Target, ribonuclease P protein component 2 from a Candidatus Bathyarchaeota archaeon: MLEKVRRRYILVKIESEKGVNKRDFQNALWSSIIRLFGEYGASQVETTLIEYNEEKGTAILRCSHKALSIVRAAMAAITRINNAEAALHVLLVSGTLRALKKKSEEMFMPRKAKSNMSKQS

Starting binder, a 122-residue nanobody: EVQLVESGGGLVQPGGSLTLSCAASGFTFSDYSMAWYRQAPGKKRELVAGILDDGGTIYMDSVKGRFTISRDNAKNSVYLQMNSLRAEDTAVYYCARMDLNLKGWDDSADSWGQGTLVTVSS

Here is the predicted structure of the unmutated complex.
């Protein structure tokens, strides 16, 4: 009885003084994974960029549960993107995209909006 | 051999609805993420909606709340329910099989259907 590979969805905050576009984020992250683990190791990581929001400076990644520590290490190794200081922070980890998006919406909601939503539910 | 066959396109009035279907064969359907893309004349092909192998879904902003992607692994099929259609939704819609490793949705389709035309016009 073989278990299917479990997935992890990761909400990442990109902190940088300049906006970071999707391509620069992807290049930085993929390069960091390859640098730390080689091209063969990187091909085993099963990491996907699911969503990117340049205005909010956030990204949603998916990887296998086995690859989570590798992806976190690769993100921690990034200190510059496009010649600007940058830091990547993991805000949430979830087993499903739906749960991650729900938690993300609650996290970024203004206090007034949260009060109104409570009354509606 | 991988085959993706779209159906369900047609002419519809603004505000109307259509359901697109994509029948897949030649691979283990449940192992793959799938997507609908569209291409209007003179524009680049763009992602409309994606559905991951574990059932997670994503949508482009302009279709959120109006379109719903779904899959039926027993029938090897993926669907796109399109409601509240607008003239800007007029395009050829393509079913795609995705290989997402170290990629985003933009550059990850490895197989395409022939496309089905959706025309939204009064």
């Amino acid at each position: 009885m073989l278990e299917k590979v479990r997935r992890r969805y990761i909400l990442v905050k990109i902190e940088s003084e300049k906006g970071v576009n999707k391509r620069d984020f992807q290049n930085a992250l993929w390069s960091s994974i390859i640098r730390l683990f080689g091209e063969y190791g990187a091909s085993q990581v099963e990491t996907t960029l699911i969503e990117y929001n340049e205005e909010k400076g956030t990204a949603i990644l998916r990887c296998s549960h086995k690859a989570l520590s590798i992806v976190r290490a690769a993100m921690a190794a990034i200190t510059r993107i496009n010649n600007a200081e940058a830091a990547l922070h993991v805000l949430l980890v979830s087993g499903t995209l739906r749960a991650l998006k729900k938690k993300s919406e609650e996290m970024f909601m203004p206090r007034k909006a949260k009060s109104n939503m409570s009354k509606q539910s | 051999e991988v085959q993706l066959v779209e159906s369900g396109g047609g002419l519809v009035q603004p505000g109307g609805s259509l359901t697109l279907s994509c029948a897949a064969s030649g691979f283990t359907f449940s192992d793959y993420s799938m997507a609908w893309y569209r291409q209007a004349p003179g524009k680049k092909r763009e992602l409309v909606a994606g559905i991951l192998d574990d059932g997670g879904t994503i949508y482009m902003d302009s279709v959120k709340g109006r379109f719903t992607i779904s899959r039926d692994n027993a029938k090897n099929s993926v669907y796109l329910q399109m409601n509240s259609l607008r003239a800007e939704d007029t395009a050829v819609y393509y079913c795609a099989r995705m290989d997402l490793n170290l990629k985003g949705w933009d550059d990850s389709a490895d197989s395409w259907g022939q496309g089905t035309l959706v025309t939204v016009s009064s």

The site on the target combines strand residues (R7, Y9, T48 to E51, L61, R62), the loop residue T47 and helix residues (K22, Q26, L29, W30, L97, K101). The nanobody meets it with its CDR2 and CDR3 loops. Numbering runs sequentially along each chain and follows no antibody scheme.

All structures and binding outcomes here are computed, not measured. Each variant makes a change to the reference, meaning the best binder so far, which at first is the starting design.

## Variant 1: L100S

Problem: How would L100S in CDR3 change the interaction with the target?

Solution: It is predicted to weaken it greatly. L100 rests against target T48 and hydrogen bonds to it through the backbone. With serine, no reliable binding pose emerges. Serine keeps the backbone, so the likely loss is leucine's nonpolar packing.

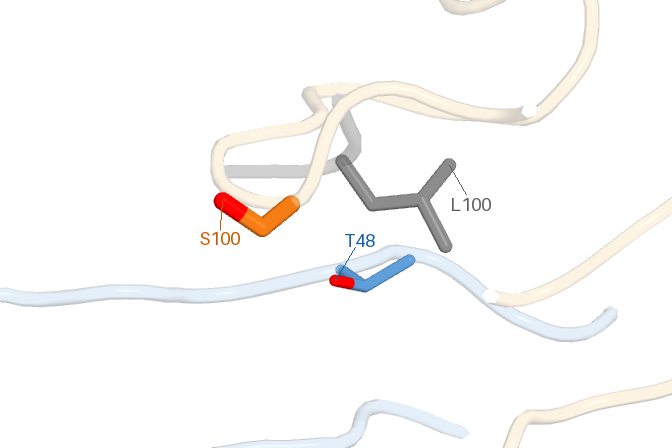
L100S beside target T48, with the old side chain in gray, the new one in orange and the target in blue. Each close-up shows one of several predicted models, with close polar atoms joined by dashes; the discussion ignores those that don't recur across predictions.

## Variant 2: G56F

Problem: Is G56F in CDR2 better, worse or the same as the reference for binding?

Solution: Far worse, by prediction. G56 only grazes target L97, and the phenylalanine variant cannot be placed with confidence. There may be no room for a ring here, or the loop may need glycine's flexibility.

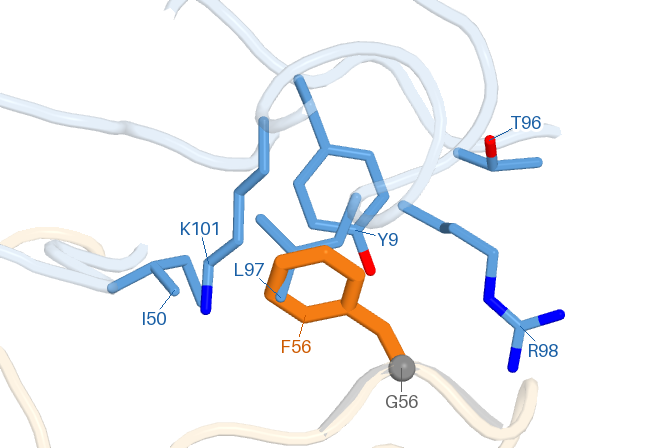
G56F laid onto the reference pose, with target Y9, I50, L97 and K101 among its neighbours.

## Variant 3: L102T

Problem: What does L102T in CDR3 do to binding?

Solution: Nothing notable; predicted binding holds steady. L102 lies against target W30 and A42, and its backbone hydrogen bonds to W30 and the T47 backbone. Threonine makes no lasting contact and the pose shifts, so binder L100 also leaves target T48 and binder N101 loses its bond to target T47. The contacts do not explain why this costs so little. The change is not kept.

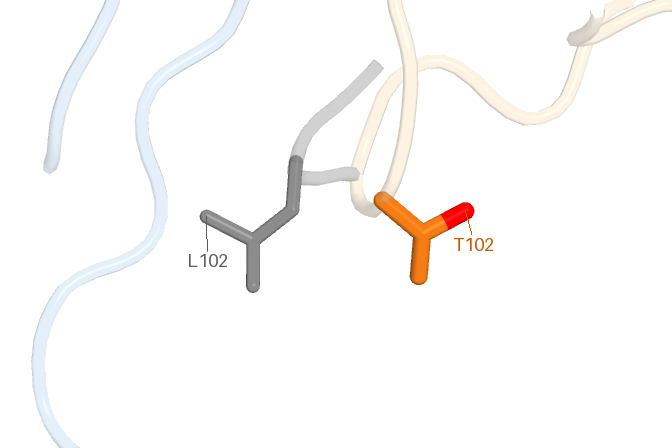
L102T, with the old binder laid onto the new pose and no target residue near enough to draw.

## Variant 4: L100N

Problem: Is L100N something I'd regret ordering, binding-wise?

Solution: Probably; predicted binding gets much worse. Leucine's packing and backbone bond at target T48 give way to an uncertain pose. Asparagine is closer to leucine in size than serine is, which suggests that this position needs nonpolar character.

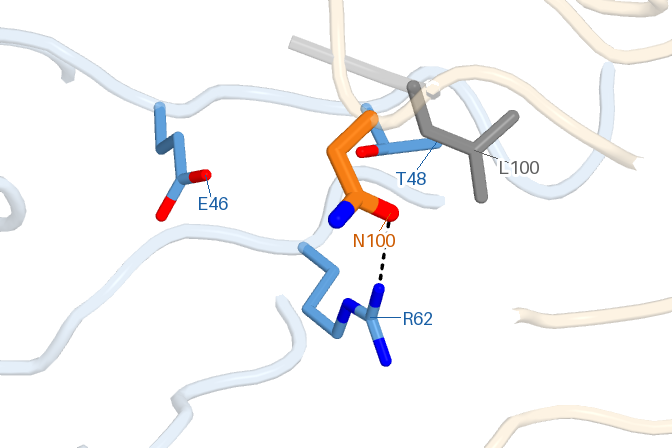
L100N with target E46, T48 and R62.

## Variant 5: K103D

Problem: Is binding lost with K103D in CDR3?

Solution: Yes, predicted binding declines sharply, and no dependable pose remains. K103 pairs backbone to backbone with target L49. Aspartate could in principle do the same, so that contact does not explain the result. Reversing the charge may disturb the loop.

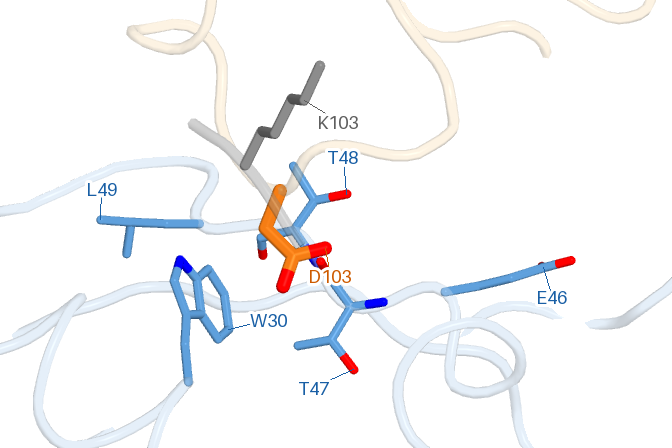
K103D laid onto the reference pose, with target W30 and E46 to L49.

## Variant 6: D54L

Problem: How would D54L in CDR2 change the interaction?

Solution: It is expected to weaken it severely. D54 hydrogen bonds to target Y9, near the positive R7 and R62. Leucine offers neither a side-chain acceptor nor a negative charge, which may be why the variant has no clear pose.

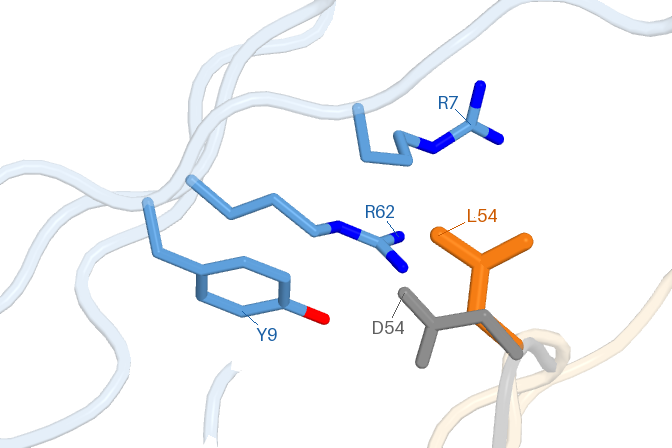
D54L laid onto the reference pose, with target R7, Y9 and R62.

## Variant 7: S30Y

Problem: Is S30Y in CDR1 better, worse or the same as the reference?

Solution: Far better, by prediction. Neither serine nor tyrosine holds a steady contact with the target. Elsewhere, binder N101 loses its hydrogen bond to the target T47 backbone and gains a backbone pairing with target L49. The benefit may be indirect, through loop shape, since contacts at position 30 cannot account for it. S30Y is carried forward as the new reference.

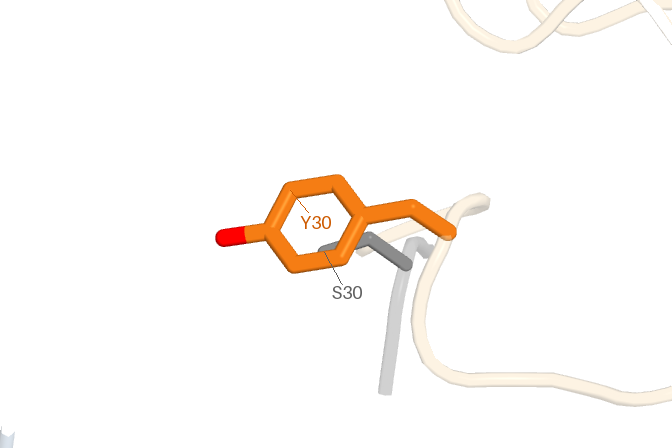
S30Y, with no target residue near enough to draw.

## Variant 8: L102Y

Problem: What does L102Y do to binding?

Solution: It greatly weakens predicted binding. In this reference, L102 nestles against target L29, W30 and T47, with backbone hydrogen bonds to Q26 and T47. Tyrosine yields no trustworthy pose, plausibly because its ring is too large for that space.

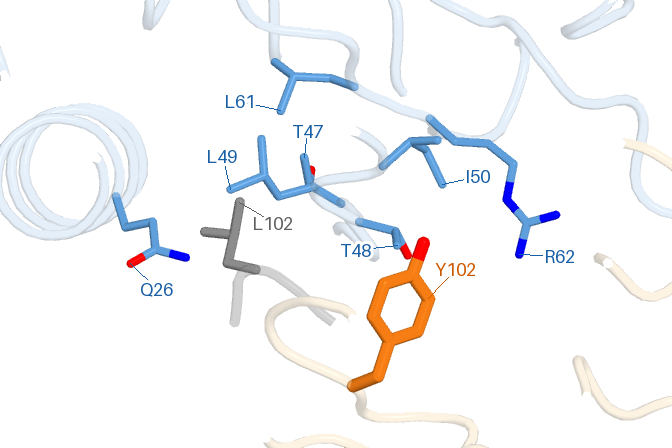
L102Y laid onto the reference pose, with target Q26, T47 to I50, L61 and R62.

## Variant 9: L102I

Problem: Would I regret ordering L102I?

Solution: Not really; predicted binding is about unchanged. Isoleucine keeps the packing against target L29, W30 and T47 and the backbone bonds to Q26 and T47. Similar size and hydrophobicity appear to be enough. The reference retains leucine.

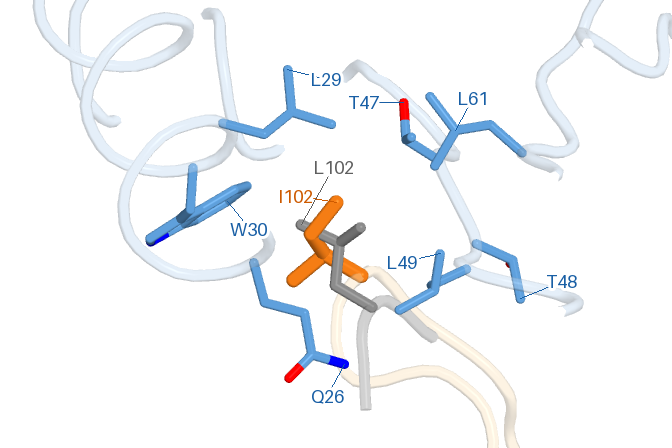
L102I among target Q26, L29, W30, T47 to L49 and L61.

## Variant 10: W105Q

Problem: Is binding lost with W105Q in CDR3?

Solution: Yes, modelled binding falls steeply. W105 hydrogen bonds to the backbone of target I50. Glutamine can also donate a hydrogen bond, yet its pose is unresolved. The rigid indole may hold the donor in place and cover nearby surface as a flexible amide cannot.

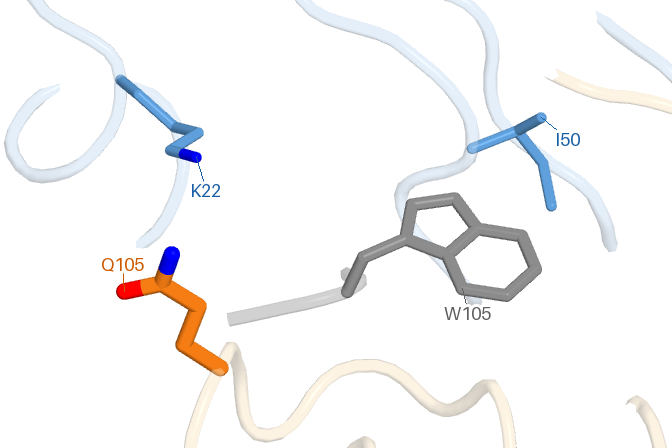
W105Q laid onto the reference pose, with target K22 and I50.

## Variant 11: L52E

Problem: How would L52E in CDR2 change the interaction?

Solution: It is predicted to weaken it greatly. L52 sits against target Y9 and I50, whereas glutamate gives no convincing pose. Burying a charge against these aromatic and aliphatic side chains is probably costly.

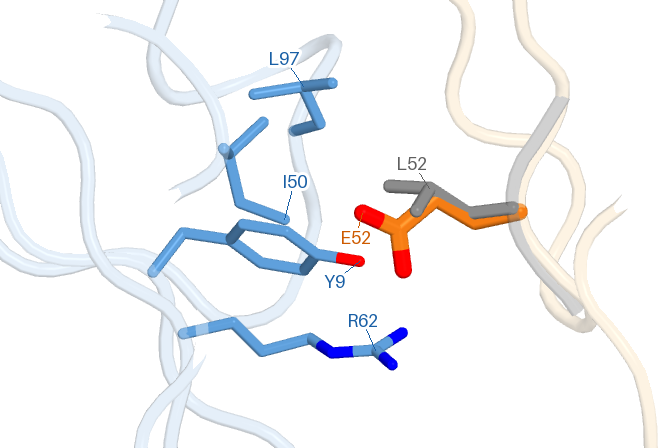
L52E laid onto the reference pose, with target Y9, I50, R62 and L97.

## Variant 12: L52R

Problem: Is L52R better, worse or the same as the reference?

Solution: Far worse, as computed. Leucine's fit against target Y9 and I50 again gives way to an uncertain pose. Both charges fare badly, which suggests that the patch needs a nonpolar partner.

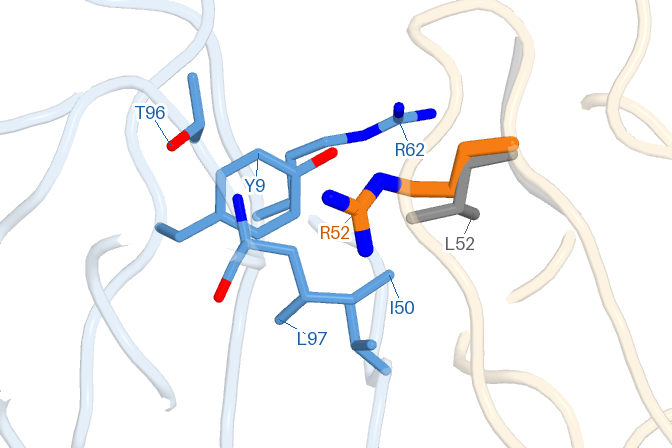
L52R laid onto the reference pose, with target Y9, I50, R62, T96 and L97.

## Variant 13: N101G

Problem: What does N101G in CDR3 do to binding?

Solution: It strengthens predicted binding. Asparagine and glycine both pair backbone to backbone with target L49, so no new contact explains the gain. Glycine may let the loop take this shape with less strain. The reference becomes S30Y/N101G.

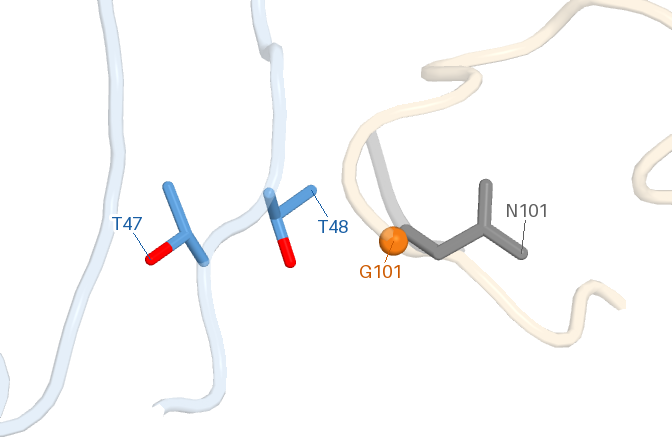
N101G beside target T47 and T48.

## Variant 14: D54W

Problem: Is D54W something I'd regret ordering?

Solution: Probably; expected binding gets much worse. D54 now forms a salt bridge with target R62 as well as its hydrogen bond to Y9. Tryptophan removes the charge and adds bulk, either of which could explain the lack of a reliable pose.

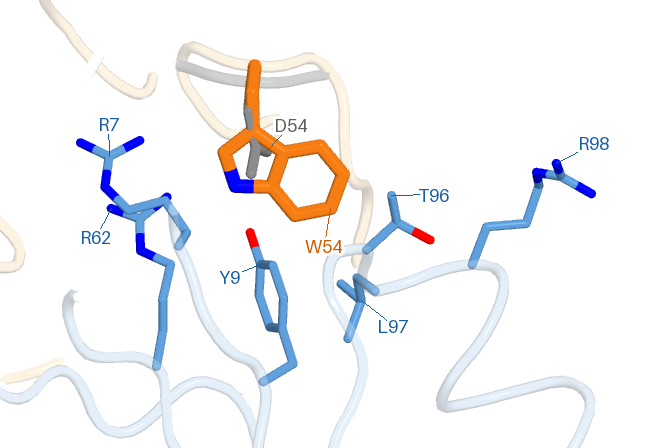
D54W laid onto the reference pose, with target R7, Y9, R62 and T96 to R98.

## Variant 15: L102S

Problem: Is binding lost with L102S?

Solution: Yes, predicted binding declines sharply. L102 presses against target L29 and W30, with backbone bonds to Q26 and T47, while serine leaves the pose in doubt. Threonine and isoleucine are tolerated in earlier references, so polarity alone is an unlikely cause. Serine may simply be too small.

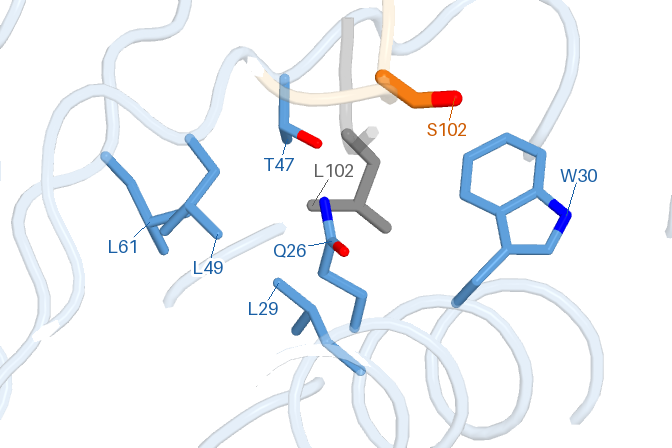
L102S among target Q26, L29, W30, T47, L49 and L61.

## Variant 16: D54S

Problem: How would D54S change the interaction?

Solution: It is predicted to weaken it severely. Aspartate engages target Y9 and R62, and the serine variant has no dependable pose. A small polar side chain thus fares badly too, like leucine and tryptophan, pointing to the carboxylate as the likely requirement.

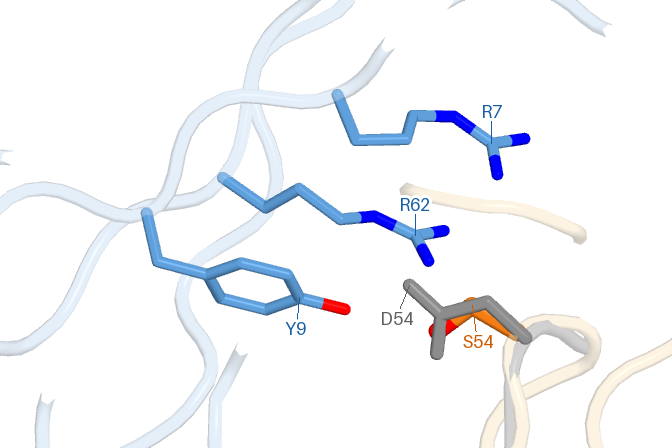
D54S laid onto the reference pose, with target R7, Y9 and R62.

## Variant 17: T57V

Problem: Is T57V in CDR2 better, worse or the same as the reference?

Solution: About the same, by prediction. The T57 backbone hydrogen bonds to target K101, whereas valine only brushes target L97 and K101. Binder L102 gains packing against target T47, which may offset the lost bond. The reference keeps threonine.

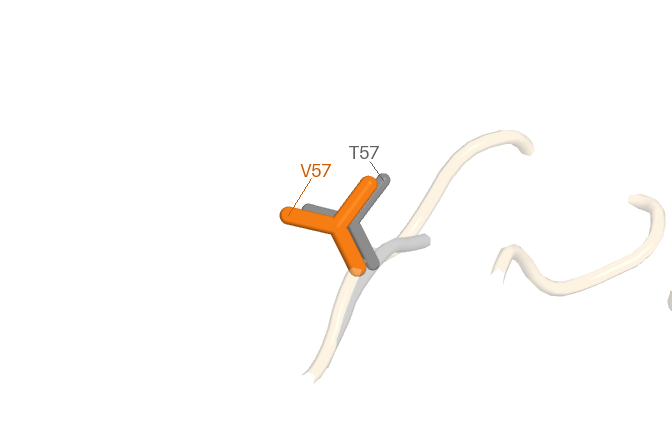
T57V, with no target residue near enough to draw.

## What the target wants

The best design overall is S30Y/N101G, predicted to bind far better than the start and modelled with a confident interface.

Its sequence: EVQLVESGGGLVQPGGSLTLSCAASGFTFYDYSMAWYRQAPGKKRELVAGILDDGGTIYMDSVKGRFTISRDNAKNSVYLQMNSLRAEDTAVYYCARMDLGLKGWDDSADSWGQGTLVTVSS

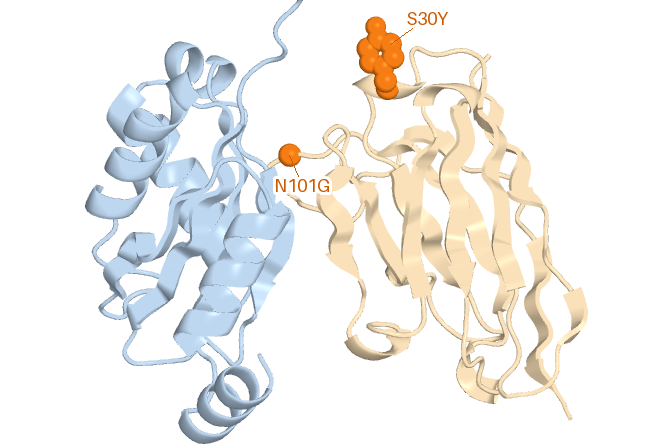
The whole final complex, with the target in pale blue, the binder in pale orange and the S30Y/N101G changes as orange spheres.

In CDR2, the predictions favor nonpolar packing next to negative charge. Binder L52 covers target Y9 and I50, while binder D54 bonds to target Y9 and R62. Binder D53 forms salt bridges with target R7 and R62, and binder I58 rests on target E51, though no variant tests either position.

In CDR3, they favor backbone hydrogen bonds supported by hydrophobic side chains. Binder L100 lies on target T48, glycine at 101 pairs with target L49, and binder W105 bonds to the target I50 backbone. Binder position 102, facing target L29 and W30, suits a medium-sized branched residue: leucine or isoleucine, with threonine tolerated in a shifted pose. Binder K103 reaches target Q26 through its backbone, and the untested binder D106 forms a salt bridge with target K22. In CDR1, tyrosine is favored over serine at 30 despite making no steady contact.

The predictions argue against giving the binder a charge at 52, removing aspartate at 54, or adding a bulky ring at 56. They also disfavor small polar residues at 100, very small or very large ones at 102, aspartate at 103 and glutamine at 105.